Biochemist: What kind of surface does this nanobody cover on its target, the C-terminal domain of the RNA polymerase alpha subunit from Pedobacter frigiditerrae? I have both starting sequences, numbered straight along each chain.
Target: MEDYLIEDIKEFQVRTKNSLIMIGITHISNLACLSPRDLRFIYGIGKKGRKTILEFCLKNGIQLSEKDYYLDV
Starting nanobody: QVQLQESGGGLVQAGGSLRLSCAASGSVDDRWIWTWYRQAPGKQREWVATMLPSGRPMYASSVEGRFTLSRDNAKNTVYLQMNSLKPEDTAVYYCNLASMPSAYWGQGTQVTVSS

Structure prediction before any mutation:
């Protein structure tokens, strides 16, 4: 799979794209840096945006981090 | 209301090191996403580094391997250790809480790297 730019992903709304890019998630491979917990705390991404991101990751075989990297949250 | 204060900037020779701090006053939760950006004269603000709530750091490719994020939860402070500095790193550095509205920007700290 090519490592597409987040800004080119048609499934994501502009608000979702901008919120991801703002924190340094510029390519779809960067989504794997997020845990499901991290995803809940991104400003500008609500329940629908999170669902869209999760569905995209499932469809494209991108696995989010299954553990918090550390226990300090 | 949260206020952010960057500090630690200055003038340094190429190859040198600086440590930037971003301290939050007010109600900040450990779940927030801390980001660093920089802006050189005449250029757009660019992303530098992010500390995720999980504790995972992310870095722009231009600084990876040279810059290191750390966090002190007790002090509500994030640090950016900048090593092997280059003239291209010259900029005003800003921190932000990307998990919150953009109103949580700090005022910035100047980093100048001479050749």
């Amino acid at each position: 799979m090519e490592d597409y730019l987040i800004e080119d992903i048609k499934e994501f709304q502009v608000r979702t794209k901008n919120s991801l890019i703002m924190i340094g998630i510029t390519h779809i491979s960067n989504l794997a840096c997020l845990s499901p917990r991290d995803l809940r705390f991104i400003y500008g991404i609500g329940k629908k945006g999170r669902k869209t991101i999760l569905e995209f990751c499932l469809k494209n075989g991108i696995q989010l981090s299954e553990k918090d990297y550390y226990l300090d949250v | 209301q949260v206020q952010l204060q960057e500090s630690g900037g200055g003038l340094v020779q190429a190859g040198g090191s600086l440590r930037l701090s971003c301290a939050a006053s007010g109600s900040v939760d450990d779940r927030w996403i801390w980001t660093w950006y920089r802006q050189a004269p005449g250029k757009q603000r660019e992303w530098v580094a992010t500390m995720l709530p999980s504790g995972r750091p992310m870095y722009a490719s231009s600084v990876e391997g040279r810059f290191t994020l750390s966090r002190d939860n007790a002090k509500n402070t994030v640090y950016l250790q900048m090593n092997s500095l280059k003239p291209e790193d010259t900029a005003v550095y800003y921190c932000n809480l990307a998990s919150m509205p953009s109103a949580y920007w700090g005022q910035g700290t100047q980093v100048t790297v001479s050749s």

Structural biologist: A largely greasy one, with charge at its edges. On the target, M22, I23, I25, C33, L34, F41 and I42 offer hydrophobic contact, R37 and D38 bring opposite charges, and Y43, Y69 and Y70 add aromatic rings. The binder meets it with all three CDRs and some framework. Every structure and every change in binding we discuss is a model's calculation, not a laboratory measurement.

Biochemist: Take the first variant: T35->Y in CDR1, R56->T in CDR2 and A98->Y in CDR3. What do the old residues do?

Structural biologist: R56 matters most on paper: its side chain hydrogen-bonds to the backbone of target C33 and lies against that residue. T35 and A98 make only glancing contact, T35 with M22 and I23, A98 with I23 and Y43. Predicted binding is far weaker than in the starting design, which stays the best design so far. The model finds no dependable placement, so there are no new contacts to read. Two added aromatic rings may be too bulky here, but the edits can't be separated.

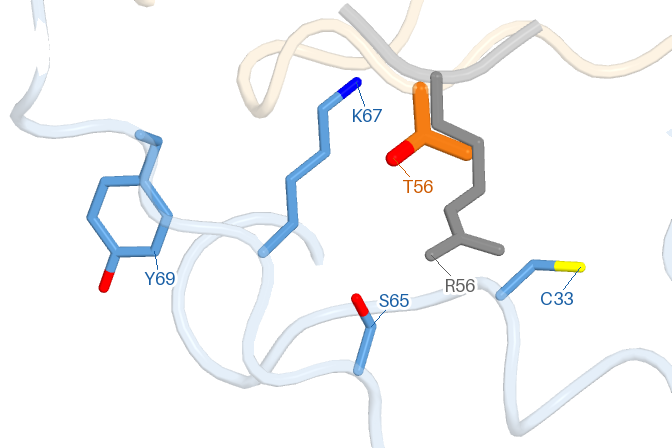
Close-up of R56->T beside target residues C33, S65, K67 and Y69, with the old side chain gray, the new one orange and the target blue. Each close-up shows one of several predicted models, with close polar atoms joined by dashes; the text goes by what most predictions agree on, which may be fewer bonds.

Biochemist: Next, three CDR2 edits: T50->D, P53->W and R56->M. T50 hydrogen-bonds through its side chain to the backbone of target I23, P53 rests on D38 and F41, and R56 holds C33 as before.

Structural biologist: Again the model can't settle on a pose, and predicted binding is far weaker. The starting design is retained. One plausible factor is that T50->D puts a negative charge beside greasy I23, though the bulk of W53 or the loss of R56 could matter as much.

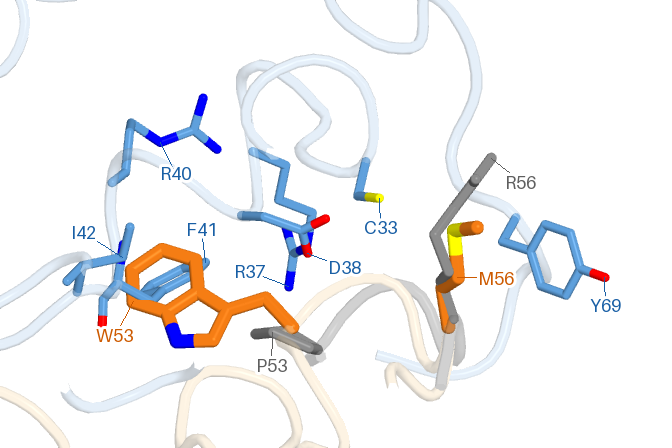
Close-up of P53->W and R56->M, with the variant laid onto the earlier design's pose, near target residues C33, R37, D38, R40, F41, I42 and Y69.

Biochemist: Now CDR3 alone: M100->L and A103->E. M100 only grazes target Y43, and A103 has no steady contact.

Structural biologist: Predicted binding is about the same, so neither edit is kept. L100 pairs backbone to backbone with F41, and E103 reaches Y43. A98 also gains contact with Y43 while P101 loses it. These gains and losses may roughly cancel.

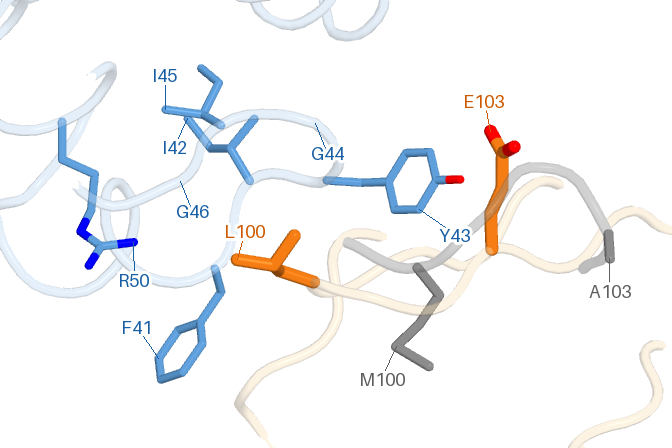
Close-up of M100->L and A103->E, with the old binder laid onto the new pose, near target residues F41, I42, Y43, G44, I45, G46 and R50.

Biochemist: Back in CDR2, what about L52->F with S54->V? L52 touches target L34 and D38. S54 hydrogen-bonds to D38 through both backbone and side chain, contacts D68, and pairs with the backbone of Y70.

Structural biologist: Predicted binding is stronger, so F52 and V54 are carried forward in the best design so far. F52 keeps L34 and D38 and adds I23. V54 gives up the side-chain hydrogen bond but keeps the backbone one to D38, touches S35, R37 and D68, and pairs with Y69 instead of Y70. More hydrophobic surface probably helps, though the two edits aren't tested apart.

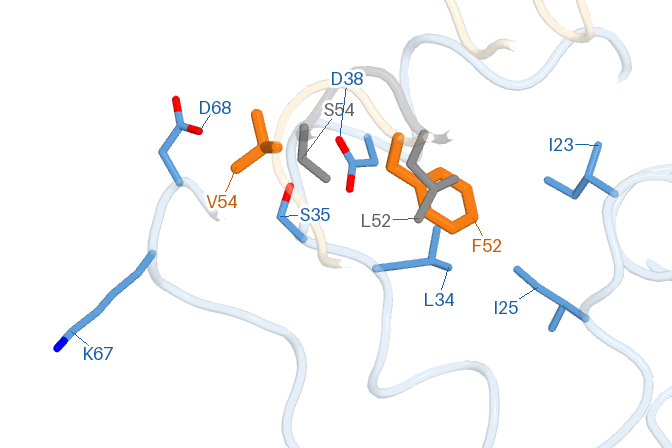
Close-up of L52->F and S54->V near target residues I23, I25, L34, S35, D38, K67 and D68.

Biochemist: On that design, try R56->A plus A103->E. R56 now pairs with C33 backbone to backbone and leans on C33 and Y69; A103 is still idle.

Structural biologist: Predicted binding drops a long way, and both edits are dropped. A56 keeps Y69 but loses C33, while E103 gains Y43. Since E103 appears in an earlier variant that holds steady, R56->A is the likelier culprit, perhaps because alanine is too short to replace arginine's contacts. That remains an inference.

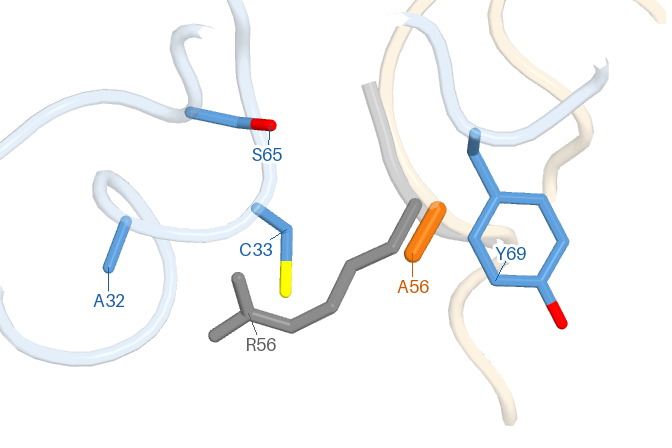
Close-up of R56->A near target residues A32, C33, S65 and Y69.

Biochemist: How about T50->A in CDR2 with P101->E in CDR3? T50 hydrogen-bonds to the backbone of I23, and P101 sits against Y43.

Structural biologist: This variant is also predicted to bind far more weakly, so the best design so far is unchanged. A50 merely brushes I23, and E101 does the same with Y43. Alanine has no hydroxyl to make T50's hydrogen bond, which is a reasonable explanation, but P101->E isn't cleared.

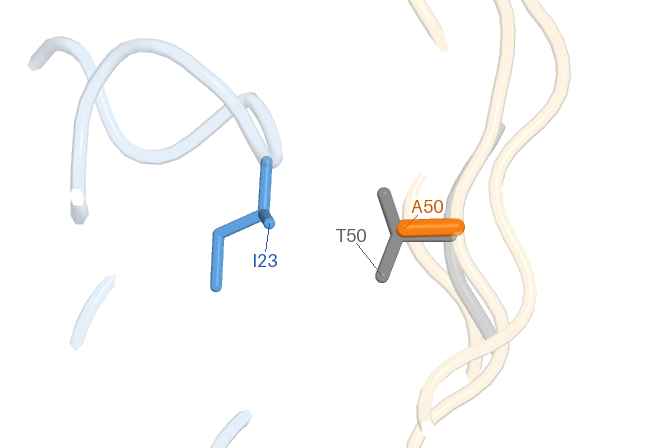
Close-up of T50->A beside target residue I23.

Biochemist: Two leucines in CDR1, then: R31->L and I33->L. R31 lies on F41, with I33 on F41 and I42.

Structural biologist: No real change in predicted binding, and neither leucine is adopted. L31 has no steady contact, while L33 holds F41 and I42 and adds I23. Isoleucine and leucine are similar in size and greasiness, which fits an even result at 33.

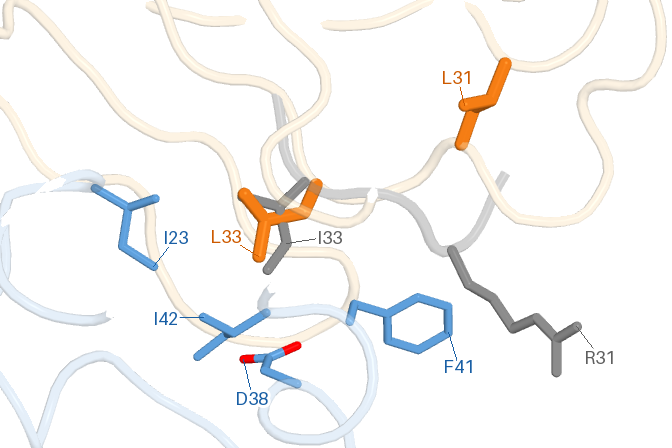
Close-up of R31->L and I33->L near target residues I23, D38, F41 and I42.

Biochemist: What if glycine goes in twice, P57->G in CDR2 and S99->G in CDR3? P57 touches Y69, and S99's side chain hydrogen-bonds to the backbone of F41.

Structural biologist: Predicted binding is weaker, so proline and serine stay. G57 loses Y69, and G99 only skims M22, I23 and Y43. F52 also lets go of I23 and D38, though it picks up C33. Glycine has no side chain to supply the lost contacts, but the share of each edit is unknown.

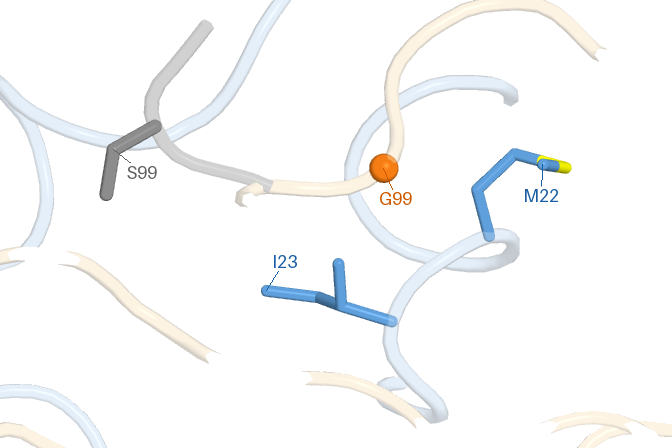
Close-up of S99->G, with the old binder laid onto the new pose, near target residues M22 and I23.

Biochemist: And A98->Q with M100->L in CDR3? A98 pairs with Y43 through its backbone, while M100 just grazes that residue.

Structural biologist: It comes out level in predicted binding and isn't carried forward. Q98 now uses its side chain to hydrogen-bond to the backbone of Y43 and lies against it; L100 touches F41 and Y43. S99 loses its hydrogen bond to F41, so this may be another trade of contacts.

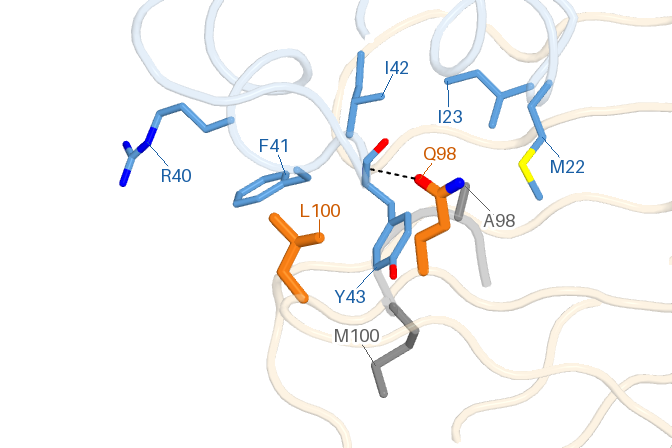
Close-up of A98->Q and M100->L near target residues M22, I23, R40, F41, I42 and Y43.

Biochemist: Consider a CDR2 trio: M51->L, F52->W and R56->I. M51 contacts Y70, F52 covers I23, L34 and D38, and R56 holds C33 and Y69.

Structural biologist: Predicted binding is far weaker, and the model loses any reliable pose. The best design so far stands. With no contacts to compare, the cause is open; tryptophan's extra size at 52 and the loss of arginine at 56 are both candidates.

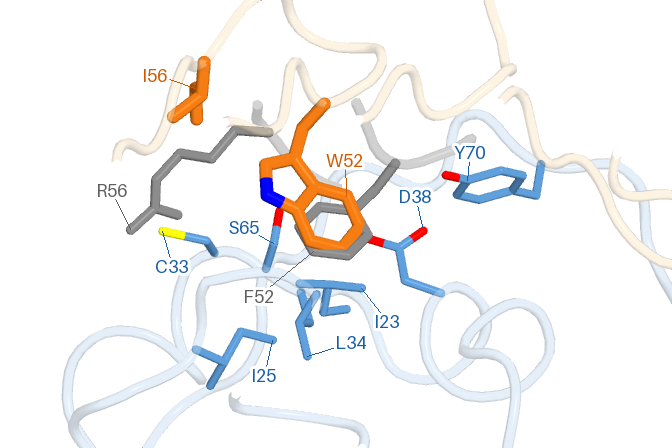
Close-up of F52->W and R56->I near target residues I23, I25, C33, L34, D38, S65 and Y70.

Biochemist: Another trio: P57->I and M58->F in CDR2, with S99->Y in CDR3. P57 touches Y69, M58 nestles among I25, N30 and C33, and S99 hydrogen-bonds to the backbone of F41.

Structural biologist: The computed binding is much weaker, again without a trustworthy pose, and all three are left out. Added bulk, especially the rings at 58 and 99, may not fit, but nothing here isolates one edit.

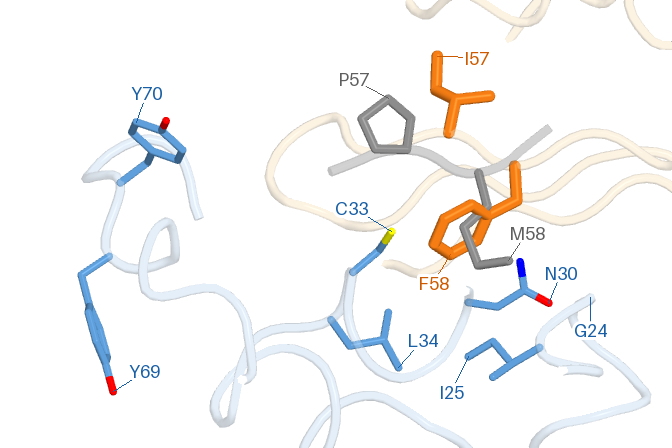
Close-up of P57->I and M58->F near target residues G24, I25, N30, C33, L34, Y69 and Y70.

Biochemist: Now R31->D in CDR1, with A98->Q and P101->N in CDR3. R31 lies on F41, A98 pairs with the backbone of Y43, and P101 touches Y43.

Structural biologist: Here predicted binding is stronger, and D31, Q98 and N101 all join the best design so far. D31 keeps F41 and forms a salt bridge with target R37. Q98 hydrogen-bonds to the backbone of Y43, while N101 only skims Y43. Opposite charges at 31 and R37 are a likely reason, though the other edits may contribute.

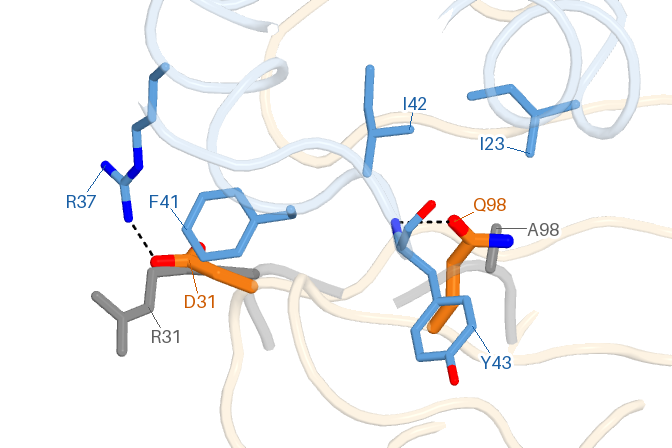
Close-up of R31->D and A98->Q near target residues I23, R37, F41, I42 and Y43.

Biochemist: Then F52->S and P57->K in CDR2. F52 covers I23, I25, L34 and D38, and P57 touches Y69.

Structural biologist: Predicted binding is far weaker, so F52 and P57 remain. S52 scarcely meets D38, and K57 finds no steady partner. V54 also loses S35, R37 and its backbone hydrogen bond to D38, although R56 gains one to S65. Small, polar serine can't cover what phenylalanine does, which probably costs a good deal.

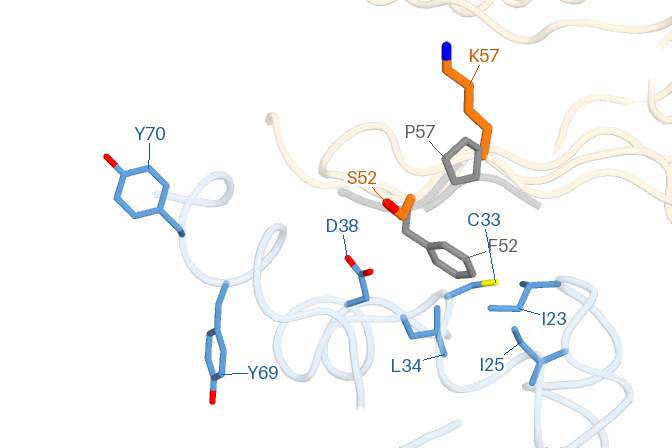
Close-up of F52->S and P57->K near target residues I23, I25, C33, L34, D38, Y69 and Y70.

Biochemist: What about V54->S, R56->A and S99->T? V54 touches S35, R37 and D68. R56's side chain hydrogen-bonds to the backbone of A32, and the residue also holds C33 and Y69. S99 only brushes F41, I42 and Y43.

Structural biologist: Predicted binding is weaker, and none is kept. S54 regains a side-chain hydrogen bond to D38 but loses the contacts with S35, R37 and D68. A56 hardly meets C33, and T99 changes little. Lost side-chain contact at 54 and 56 is the probable reason, in unknown proportions.

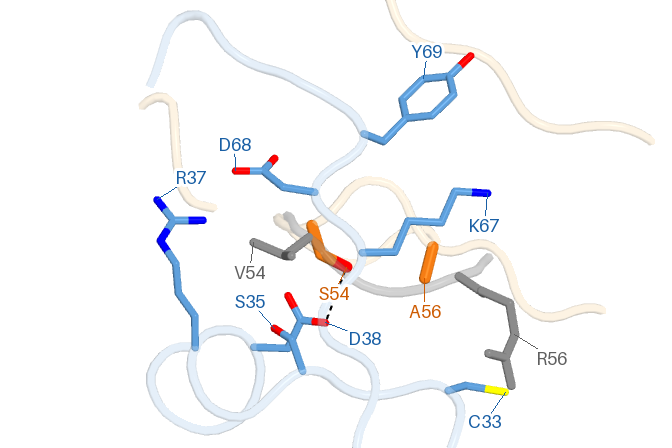
Close-up of V54->S and R56->A near target residues C33, S35, R37, D38, K67, D68 and Y69.

Biochemist: M58->I with A103->E? M58 touches G24, I25, N30 and C33, and A103 now rests on Y43.

Structural biologist: Predicted binding is essentially unchanged, so M58 and A103 stay. I58 keeps G24 and C33 but not I25 or N30, and E103 still meets Y43. Another greasy side chain seems acceptable at 58.

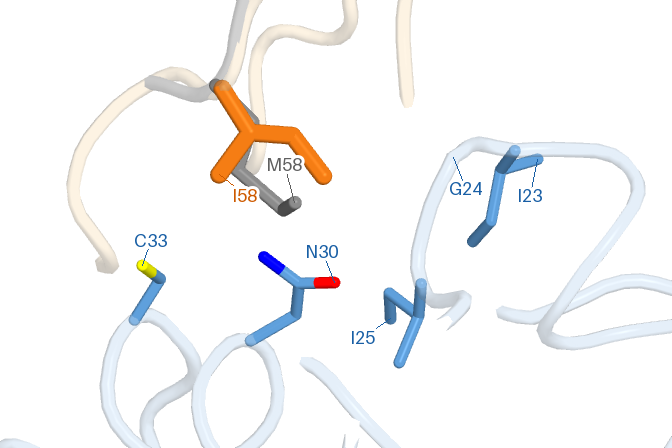
Close-up of M58->I near target residues I23, G24, I25, N30 and C33.

Biochemist: V54->S again, this time with M100->P in CDR3. M100 brushes a broad stretch from R40 to I45, plus R50.

Structural biologist: This one is predicted to bind more weakly, and neither edit is taken. S54 is left with faint contact to C33 and D38, while P100 settles on F41. The backbone hydrogen bonds from G55 to D38 and between R56 and C33 also go. Serine's smaller, more polar side chain may be part of it, but so may the proline.

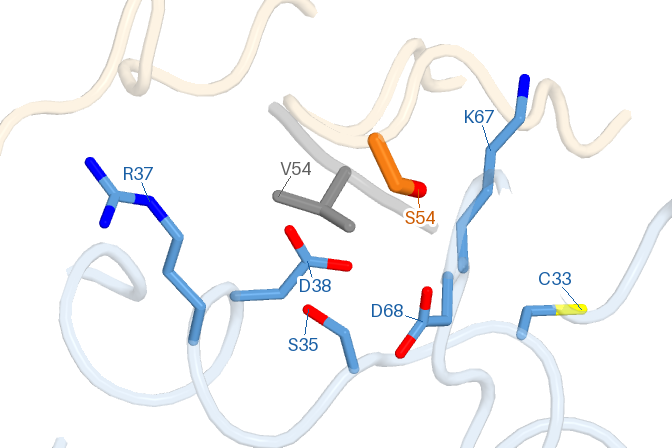
Close-up of V54->S near target residues C33, S35, R37, D38, K67 and D68.

Biochemist: And D31->W, P53->V and S99->R? D31 has its salt bridge to R37 and contact with F41; P53 and S99 touch the target only lightly.

Structural biologist: Predicted binding is weaker, and the best design so far keeps all three of its residues. W31 covers R37 and F41 but can't form the salt bridge. V53 gains a backbone hydrogen bond to D38, and V53 and R99 both reach F41. Losing the charge pair is a fair explanation, not a proven one.

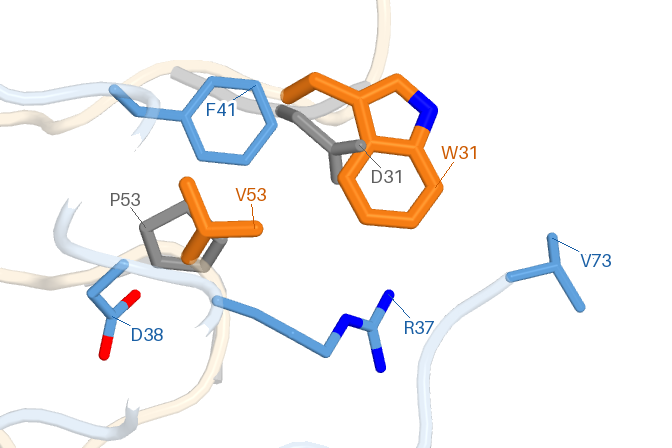
Close-up of D31->W and P53->V near target residues R37, D38, F41 and V73.

Biochemist: So which design is best overall?

Structural biologist: The one carrying R31->D, L52->F, S54->V, A98->Q and P101->N. Its predicted binding is far stronger than the starting design's, and the model is confident of its interface.
Final nanobody: QVQLQESGGGLVQAGGSLRLSCAASGSVDDDWIWTWYRQAPGKQREWVATMFPVGRPMYASSVEGRFTLSRDNAKNTVYLQMNSLKPEDTAVYYCNLQSMNSAYWGQGTQVTVSS

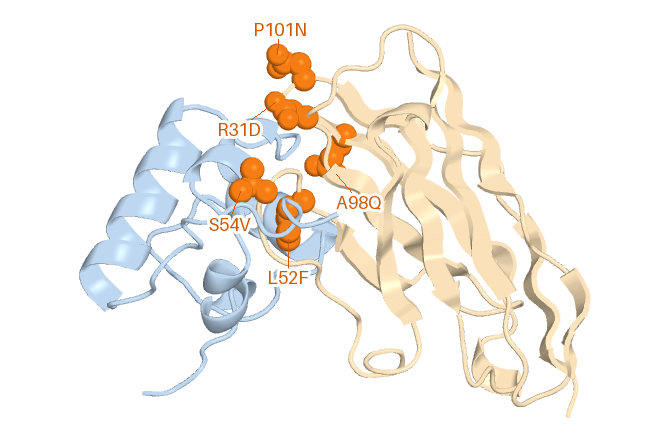
The whole final complex, with the target pale blue, the binder pale orange and the side chains that differ from the start shown as orange spheres.

Biochemist: What, then, does this target want from a binder?

Structural biologist: The predictions favor a CDR2 that is greasy where it meets I23, I25 and L34: phenylalanine at 52, valine at 54, and methionine or isoleucine at 58. They favor threonine at 50, for its hydrogen bond to I23, and arginine at 56; every variant replacing either is predicted weaker, though never with that edit alone. At 31, an acid suits target R37, while glutamine at 98 suits the backbone of Y43.

Biochemist: And what should a designer avoid?

Structural biologist: Serine at 52 or 54, and a shortened side chain at 56. Be wary of large aromatic rings at 35, 52, 53, 58, 98 and 99, and of replacing P57, since those edits appear only in weaker variants, always in company. There is more freedom at 33, where leucine is tolerated, and at 103, where glutamate is neutral in two of its three variants.